Designing an antibody against an Aquificaceae glutaredoxin domain protein

Charged side chains are costly to pull out of water, so covering a charged surface means finding them new partners. This site on a glutaredoxin domain-containing protein from Aquificaceae posed that problem: its helices and loops mixed glutamates, lysines and arginines with a few nonpolar residues. All structures and binding effects described here were computed predictions, not experimental findings.

Target sequence: MKFLLVTQEVCPRCDRAKKLLREVQREVPFEWEEVDMYEMLDTFTYLGIATTPVLLLEDEDEDYTEEHILFMGELPRKWRLKEIIESYIEKYAEPEREAV

Starting antibody Fv: VH: QVQLQQSGAELVKPGASVKLSCKASGYNFKQYYINWVRQRPEQGLEWIGWINSNNGKTQYNEKFKGKATLTTDTSSSTAYMQLSRLTSEDSAVYFCARSLGLTSLRYWGQGTLVTVSA VL: DIVMTQSPATLSVTPGDRVSLSCRASQSIDPDLHWYQQKSHESPRLLIKYATTLMSGIPSRFSGSGSGSDFTLSINSVEPEDVGVYYCQNSYTSVFTFGAGTKLELK

Co-folded model of the target and the binder:
Amino acid sequence: MKFLLVTQEVCPRCDRAKKLLREVQREVPFEWEEVDMYEMLDTFTYLGIATTPVLLLEDEDEDYTEEHILFMGELPRKWRLKEIIESYIEKYAEPEREAV
Amino acid sequence: QVQLQQSGAELVKPGASVKLSCKASGYNFKQYYINWVRQRPEQGLEWIGWINSNNGKTQYNEKFKGKATLTTDTSSSTAYMQLSRLTSEDSAVYFCARSLGLTSLRYWGQGTLVTVSA
Amino acid sequence: DIVMTQSPATLSVTPGDRVSLSCRASQSIDPDLHWYQQKSHESPRLLIKYATTLMSGIPSRFSGSGSGSDFTLSINSVEPEDVGVYYCQNSYTSVFTFGAGTKLELK
């Protein structure tokens, strides 16, 4: 599973969000990728999103819903961001399956 | 359902070594850390160390450096702790517990009793 | 290492009492503080993570509070099943530490 940080150019909140995610990543093992808002315009329109940054749980089929949104706008302080990421990992990470 | 199943009780002589196991199931073993915690009779909890199941990186409580060695076998989803040069002070229950990195210990094994006696 | 000091060492209560258990860290760790309950002959059970977040399945009579270096676990109406030892644990650095525990017992 991987998270997406949707950003745009000239965005101080986006710059702070990237720094914060790198800090959290040193304490909690997760993967994330930066995506330009232009690449997500249809998704933003569909979900009614009008701000950046947006932290999303990646959907491999690009069928995004409100449940994929971890946070919009200014990310919270490190400890709360860590808690939110942990909650998504615990809820959506698939366990390794044993052979049937 | 996340489970940590620990190996059975050990009765050992002073000076010996023992290797305890903690078999994980119901989750992606490589995504989490395994922590080890000691509890001597009628005493509190002592954190021994953690191991990152993905890359084998460890951190130890200074008190246990040289005493405890943490390893994993990802193919069997099992964490191990070897305790060396055992003395009566090492007689205790040893727990394994899962954390998602540097966080709380959400899931615990049932504990393994180690008894060191002549 | 960060030292976690719990008080009191033992707390004797009557069912229905409101109780508070103290945990103090040797430096500010807010909110990287977690609370555990251990009943006799059982593994510890995570009650509260990050000082205030009640874990799923834990009765609502339990709550956590505090900031900086001072934290409190509260039980607003103690039940007989709450007998046990309560531990706080820090995860502020890569080296974790537990408090010595507070034993909750019935009068």

Numbering is sequential along each chain. Binder residues carry VH or VL, and all others belong to the target. Each design was built on the best so far, called the template.

1. The first design put leucine in place of VL Tyr50, which lay against Trp79, Lys82, Glu83 and Glu86 and hydrogen-bonded to Glu86. Predicted affinity was lower than the template's. No reliable pose emerged, but leucine lacks both the broad ring and the hydroxyl, and either loss may have mattered.

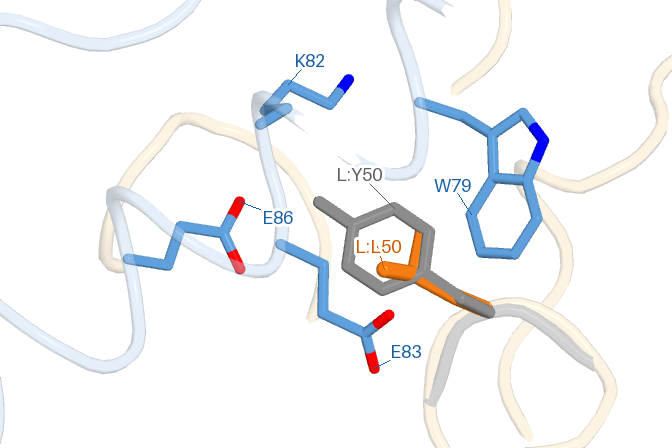
Leucine (orange) in place of VL Tyr50 (gray), overlaid on the template's pose, with target Trp79, Lys82, Glu83 and Glu86 in blue. Dashes in these pictures mark polar contacts in a single prediction; only those that persist from model to model count as bonds in the text.

2. Arginine went in place of VL Lys49, a framework residue that grazed Glu83, Glu86 and Ser87. With it, the modelled binder appeared to underperform the template badly. The complex could not be placed with confidence, leaving it unclear why keeping a positive charge beside glutamates fared so poorly.

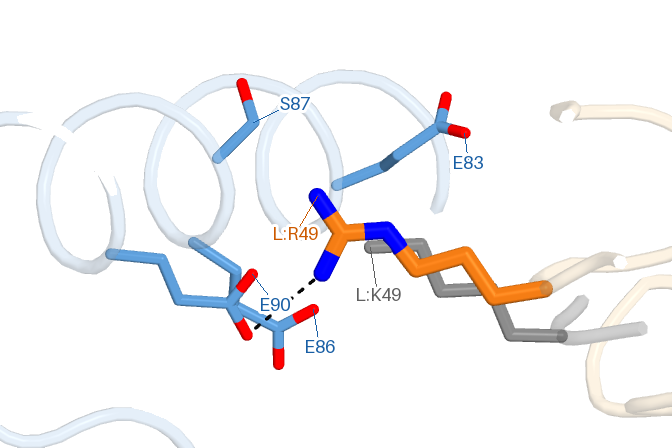
Arginine in place of VL Lys49, with Glu83, Glu86, Ser87 and Glu90.

3. This design had tyrosine in place of VH Gln31, which rested on Ile89, and lysine in place of VL Pro31, which rested on Trp79. In predicted binding, the pair made it superior to the template, and both were carried forward. The tyrosine only brushed Pro29, the lysine kept the Trp79 contact, and VL Asp30 gained a salt bridge with Arg77. Removing proline may have let the loop adjust, though neither mutation was tested alone.

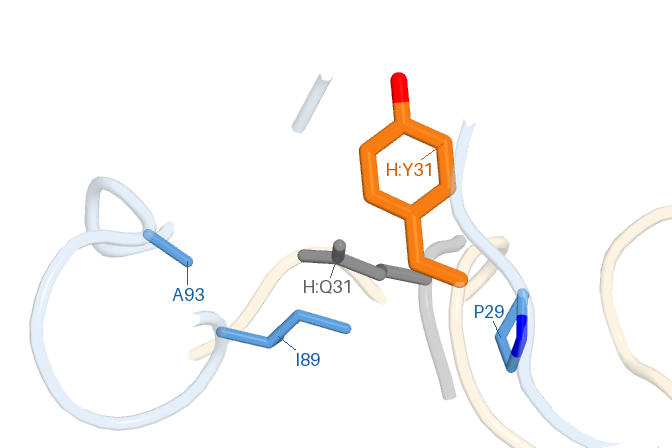
Tyrosine in place of VH Gln31, with Pro29, Ile89 and Ala93.

4. Next came tryptophan in place of VH Leu102, which leaned on Glu27 and used its backbone to hydrogen-bond with Lys82 and the backbone of Glu27. Computed affinity was higher, and this became the template. Tryptophan kept those contacts, while VH Tyr31 reached Ala93, VH Tyr33 met Pro29, and VH Arg98 formed a salt bridge with Glu90. The larger side chain perhaps settled the surrounding loops against the target.

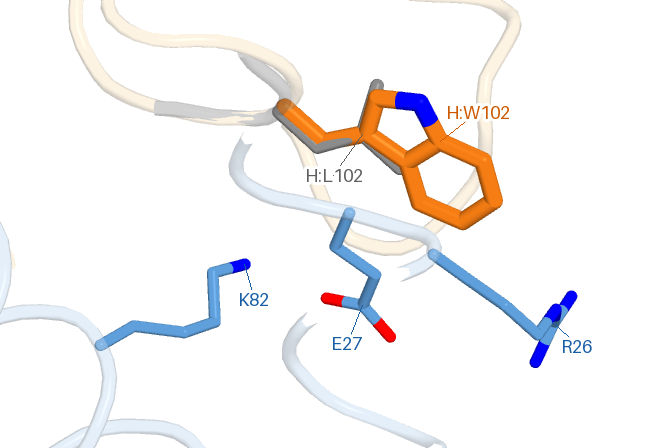
Tryptophan in place of VH Leu102, with Arg26, Glu27 and Lys82.

5. Serine went in place of VH Lys30, which had no lasting contact with the target. The modelled binder appeared to match the template, which was retained. VL Tyr50 picked up contact with Lys82, but serine itself stayed uninvolved, probably explaining the indifference.

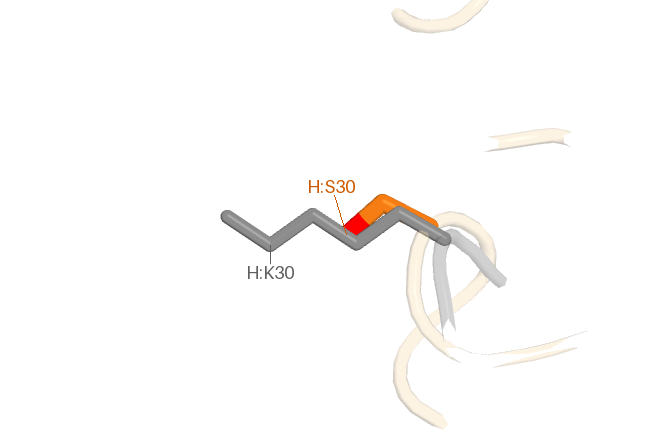
Serine in place of VH Lys30, with no target residue near enough to draw.

6. This design combined histidine in place of VH Tyr27, which skimmed Pro95 and Glu96, with lysine in place of VH Leu100, which nestled against Val28, Glu86 and Ile89. Its expected binding was far inferior to the template's, with no dependable pose. Burying a charge beside valine and isoleucine was a plausible cause, although the histidine may have contributed.

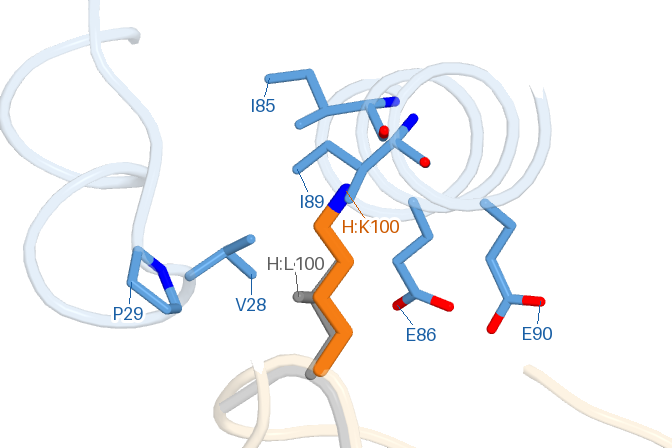
Lysine in place of VH Leu100, overlaid on the template's pose, with Val28, Pro29, Glu86 and Ile89.

7. Valine went in place of VL Tyr50, which in this template touched Trp79 and Glu83 and hydrogen-bonded to Glu86. Predicted affinity was lower. Valine kept only Trp79, apparently being too short to span the helix face. New contacts from VH Asn28 to Glu96 and from VH Tyr31 to the Met1 backbone did not compensate.

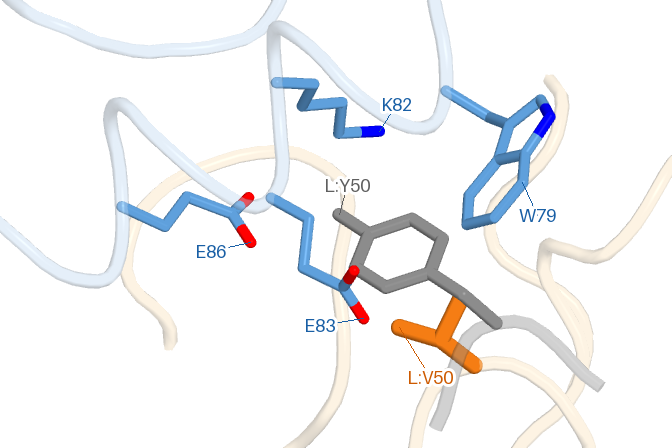
Valine in place of VL Tyr50, with Trp79, Lys82, Glu83 and Glu86.

8. Three mutations came together: alanine in place of VH Tyr33, which lay on Pro29; glycine in place of VL Asp30, the partner of Arg77; and histidine in place of VL Tyr50, beside Trp79, Glu83 and Glu86. The binder was predicted to fall far short of the template. Its pose was uncertain, but disturbing three contact points at once probably removed too much support.

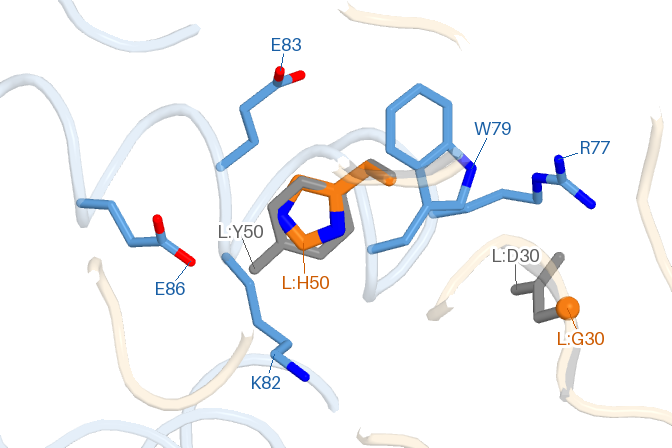
Histidine in place of VL Tyr50 and glycine in place of VL Asp30, overlaid on the template's pose, with Arg77, Trp79, Glu83 and Glu86.

9. Arginine alone went in place of VH Tyr33, the ring against Pro29. In computed binding, this made the design far inferior to the template, and no convincing pose was found. Aromatic rings stack well on proline, and a flexible, charged side chain was presumably a poor substitute.

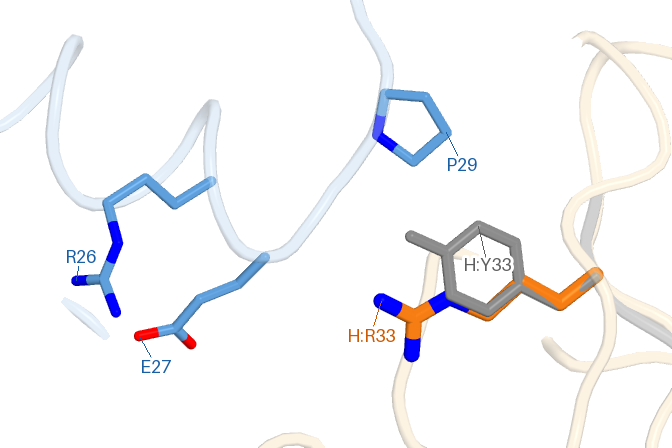
Arginine in place of VH Tyr33, overlaid on the template's pose, with Arg26, Glu27 and Pro29.

10. This design put arginine in place of both VH Tyr107, which had no consistent target contact, and VL Asp30, which paired with Arg77. Predicted affinity was far lower than the template's, and the pose was unresolved. Reversing the charge facing Arg77 likely turned attraction into repulsion, though the VH mutation could not be cleared of blame.

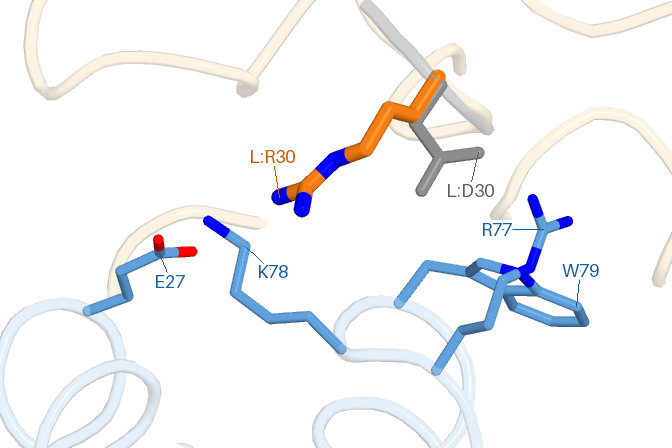
Arginine in place of VL Asp30, overlaid on the template's pose, with Glu27, Arg77, Lys78 and Trp79.

11. Proline went in place of VH Tyr27, at the edge of Pro95 and Glu96, and histidine in place of VL Tyr50, against Trp79, Glu83 and Glu86. With both, the modelled binder appeared to underperform the template. Histidine preserved tyrosine's contacts, including the hydrogen bond. Proline made no stable contact, VH Ser77 lost a hydrogen bond to Glu96, and VH Leu100 traded Val28 for Glu90, so some of the cost may have arisen in VH.

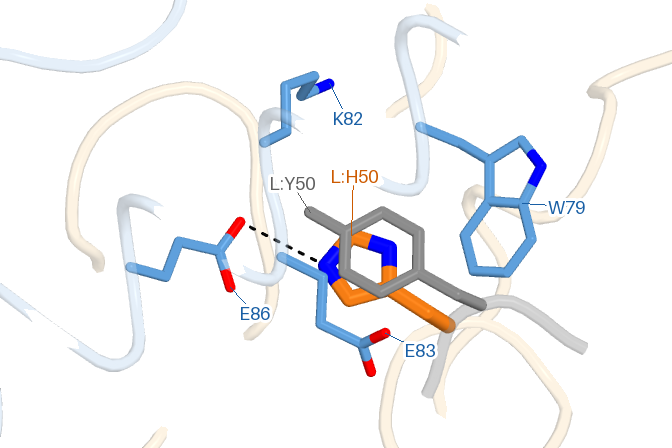
Histidine in place of VL Tyr50, with Trp79, Lys82, Glu83 and Glu86.

12. Histidine in place of VH Tyr32, which brushed Ile89 and Glu90, accompanied asparagine in place of VL Tyr50, the hydrogen-bond partner of Glu86. Expected binding was far inferior to the template's. Histidine kept the light contacts, while asparagine still touched Trp79 and Glu83 but hydrogen-bonded to Glu83 instead. These modest changes did not readily explain so large a drop.

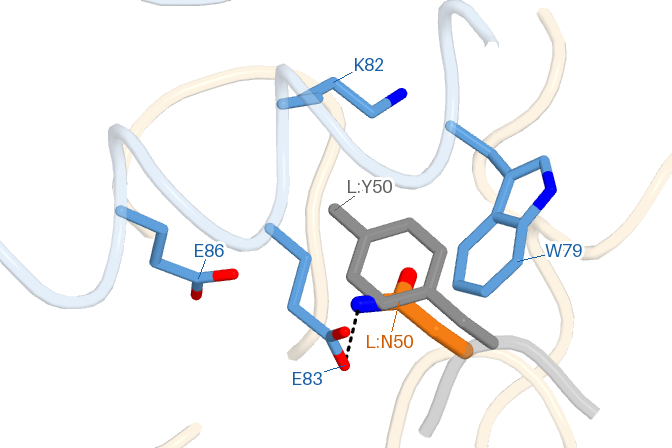
Asparagine in place of VL Tyr50, with Trp79, Lys82, Glu83 and Glu86.

13. Histidine again went in place of VH Tyr32, near Ile89 and Glu90, now with tyrosine in place of VL Asp32, which formed a salt bridge with Lys82 close to the like-charged Glu27. Computed affinity was far lower than the template's. The new tyrosine lay against Trp79 and Lys82 and hydrogen-bonded to the Trp79 backbone, but the pose shifted, the histidine made no lasting contact, and VH Leu100 left Val28. Losing the salt bridge and the VH contacts plausibly outweighed the added packing.

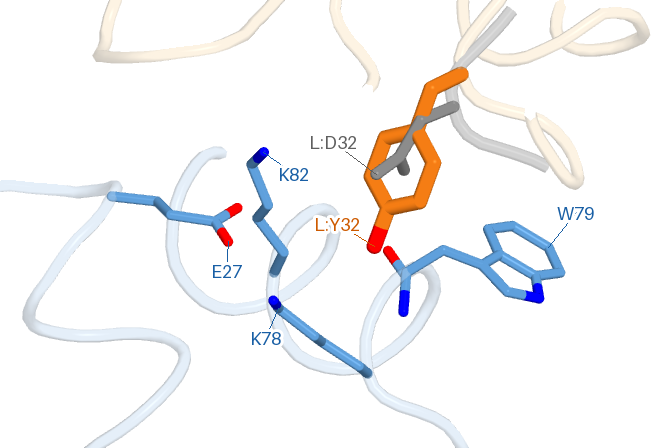
Tyrosine in place of VL Asp32, with Glu27, Lys78, Trp79 and Lys82.

14. This design had tyrosine in place of VH Phe29, which made no regular target contact; glutamate in place of VL Asp32, the partner of Lys82; and arginine in place of VL Lys49, which grazed Glu83 and Glu86. It was predicted to outbind the template, and all three were carried forward. The tyrosine stayed out of contact. Glutamate, still near Glu27, kept the salt bridge and added packing against Trp79 and Lys82. Arginine bridged to Glu86 and Glu90 and hydrogen-bonded to Ser87, while VH Arg98 gave up Glu90. Longer charged side chains may have reached their partners better, but the same arginine fared badly in design 2, so any benefit presumably depended on the other mutations now present.

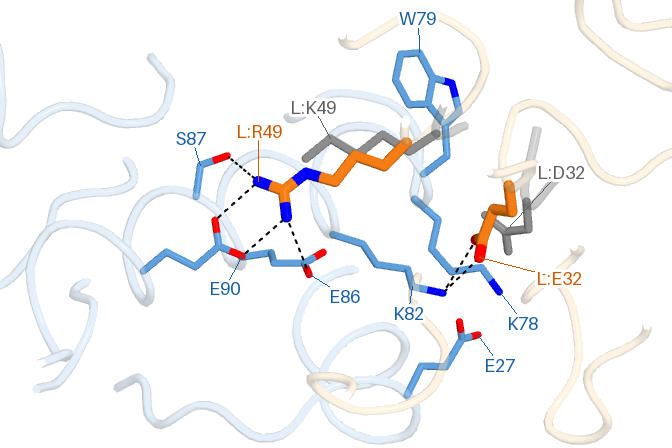
Glutamate in place of VL Asp32 and arginine in place of VL Lys49, with Trp79, Lys82, Glu86, Ser87 and Glu90.

15. Tryptophan went in place of VL Glu32, which touched Trp79 and paired with Lys82. In predicted binding, this made the design far inferior to the template. No trustworthy pose emerged, but as in design 13, a bulky ring probably could not replace an acid facing lysine.

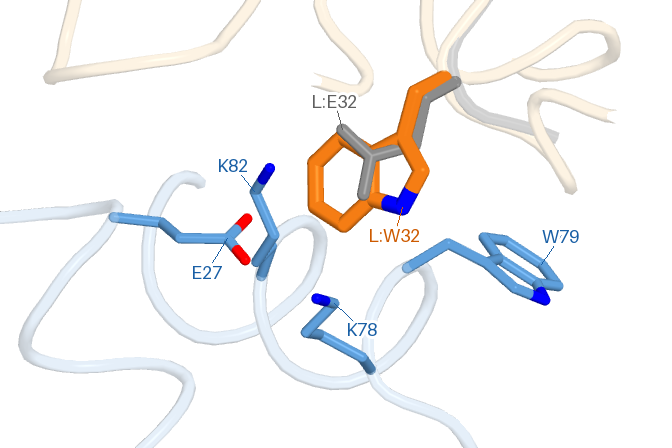
Tryptophan in place of VL Glu32, overlaid on the template's pose, with Glu27, Lys78, Trp79 and Lys82.

16. Phenylalanine went in place of VH Tyr32, now hydrogen-bonded to Glu94; isoleucine in place of VH Ser104, which skimmed Glu86; and lysine in place of VH Arg106, which lay against Glu90 in a salt bridge near Arg97. Modelled affinity was lower than the template's. Phenylalanine met Ile89 without the Glu94 bond, isoleucine pressed on Glu86, and lysine kept the bridge. The pose shifted and VL Arg49 lost Glu86 and Ser87, perhaps crowded out by isoleucine.

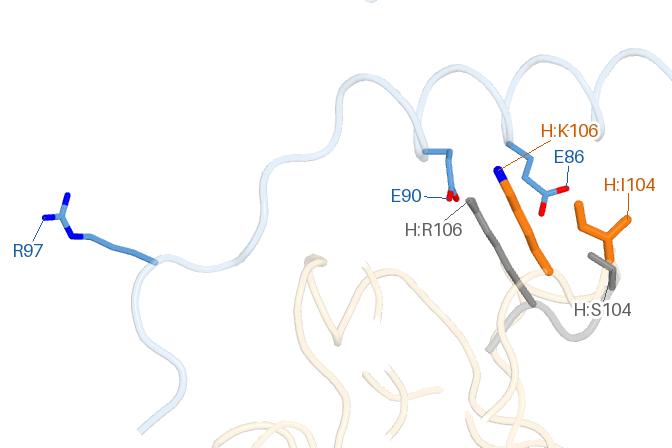
Lysine in place of VH Arg106 and isoleucine in place of VH Ser104, with Glu86, Glu90 and Arg97.

17. This design put glutamate in place of VH Gly101, which lightly touched Glu27 and Pro29, and methionine in place of VL Arg49, which engaged Glu86, Ser87 and Glu90. The binder was predicted to underperform the template by a wide margin and could not be reliably placed. Adding an acid while removing a base likely suited this glutamate-rich surface poorly.

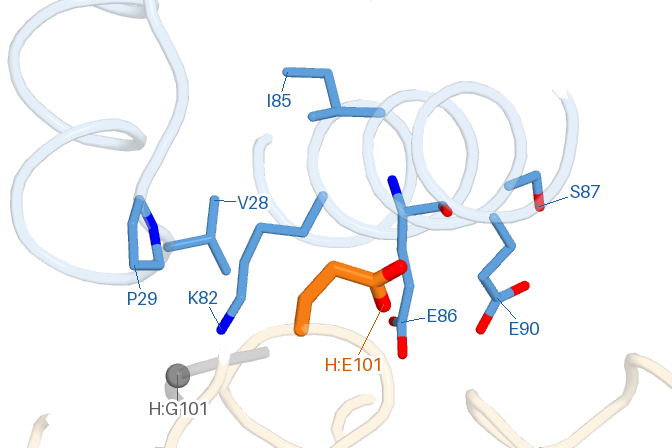
Glutamate in place of VH Gly101, overlaid on the template's pose, with Val28, Pro29, Lys82 and Glu86.

The best overall was design 14, predicted to bind far better than the starting antibody. Its mutations gave it VH Tyr29, VH Tyr31, VH Trp102, VL Lys31, VL Glu32 and VL Arg49.

Final sequence: VH: QVQLQQSGAELVKPGASVKLSCKASGYNYKYYYINWVRQRPEQGLEWIGWINSNNGKTQYNEKFKGKATLTTDTSSSTAYMQLSRLTSEDSAVYFCARSLGWTSLRYWGQGTLVTVSA VL: DIVMTQSPATLSVTPGDRVSLSCRASQSIDKELHWYQQKSHESPRLLIRYATTLMSGIPSRFSGSGSGSDFTLSINSVEPEDVGVYYCQNSYTSVFTFGAGTKLELK

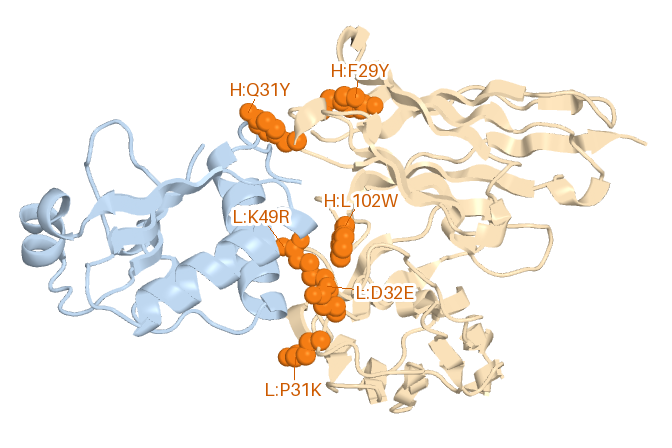
The final complex, with the target pale blue, the binder pale orange and side chains that differ from the start as orange spheres.

The predictions favored a binder that answered the target's charges patch by patch. Acids at VL 30 and VL 32 faced Arg77 and Lys82. Further along, VL Arg49, VH Arg106 and VH Arg98 met the acidic run of Glu86, Glu90 and Glu94, although arginine at VL 49 was favored only alongside other mutations.

Among these charges, the favored packing came from leucine at VH 100 against Val28 and Ile89, tryptophan at VH 102 against Glu27 with its backbone hydrogen bonds intact, and tyrosine at VL 50, reaching from Trp79 to Glu86. Keeping tyrosine at VH 33 was also favored, as, less certainly, was tyrosine at VH 32. The predictions argued against shrinking VL Tyr50 or trading the VL 32 acid for an aromatic ring. On the weaker evidence of combined mutations, they also discouraged removing the VL 30 acid or putting a charge at VH 100 or VH 101.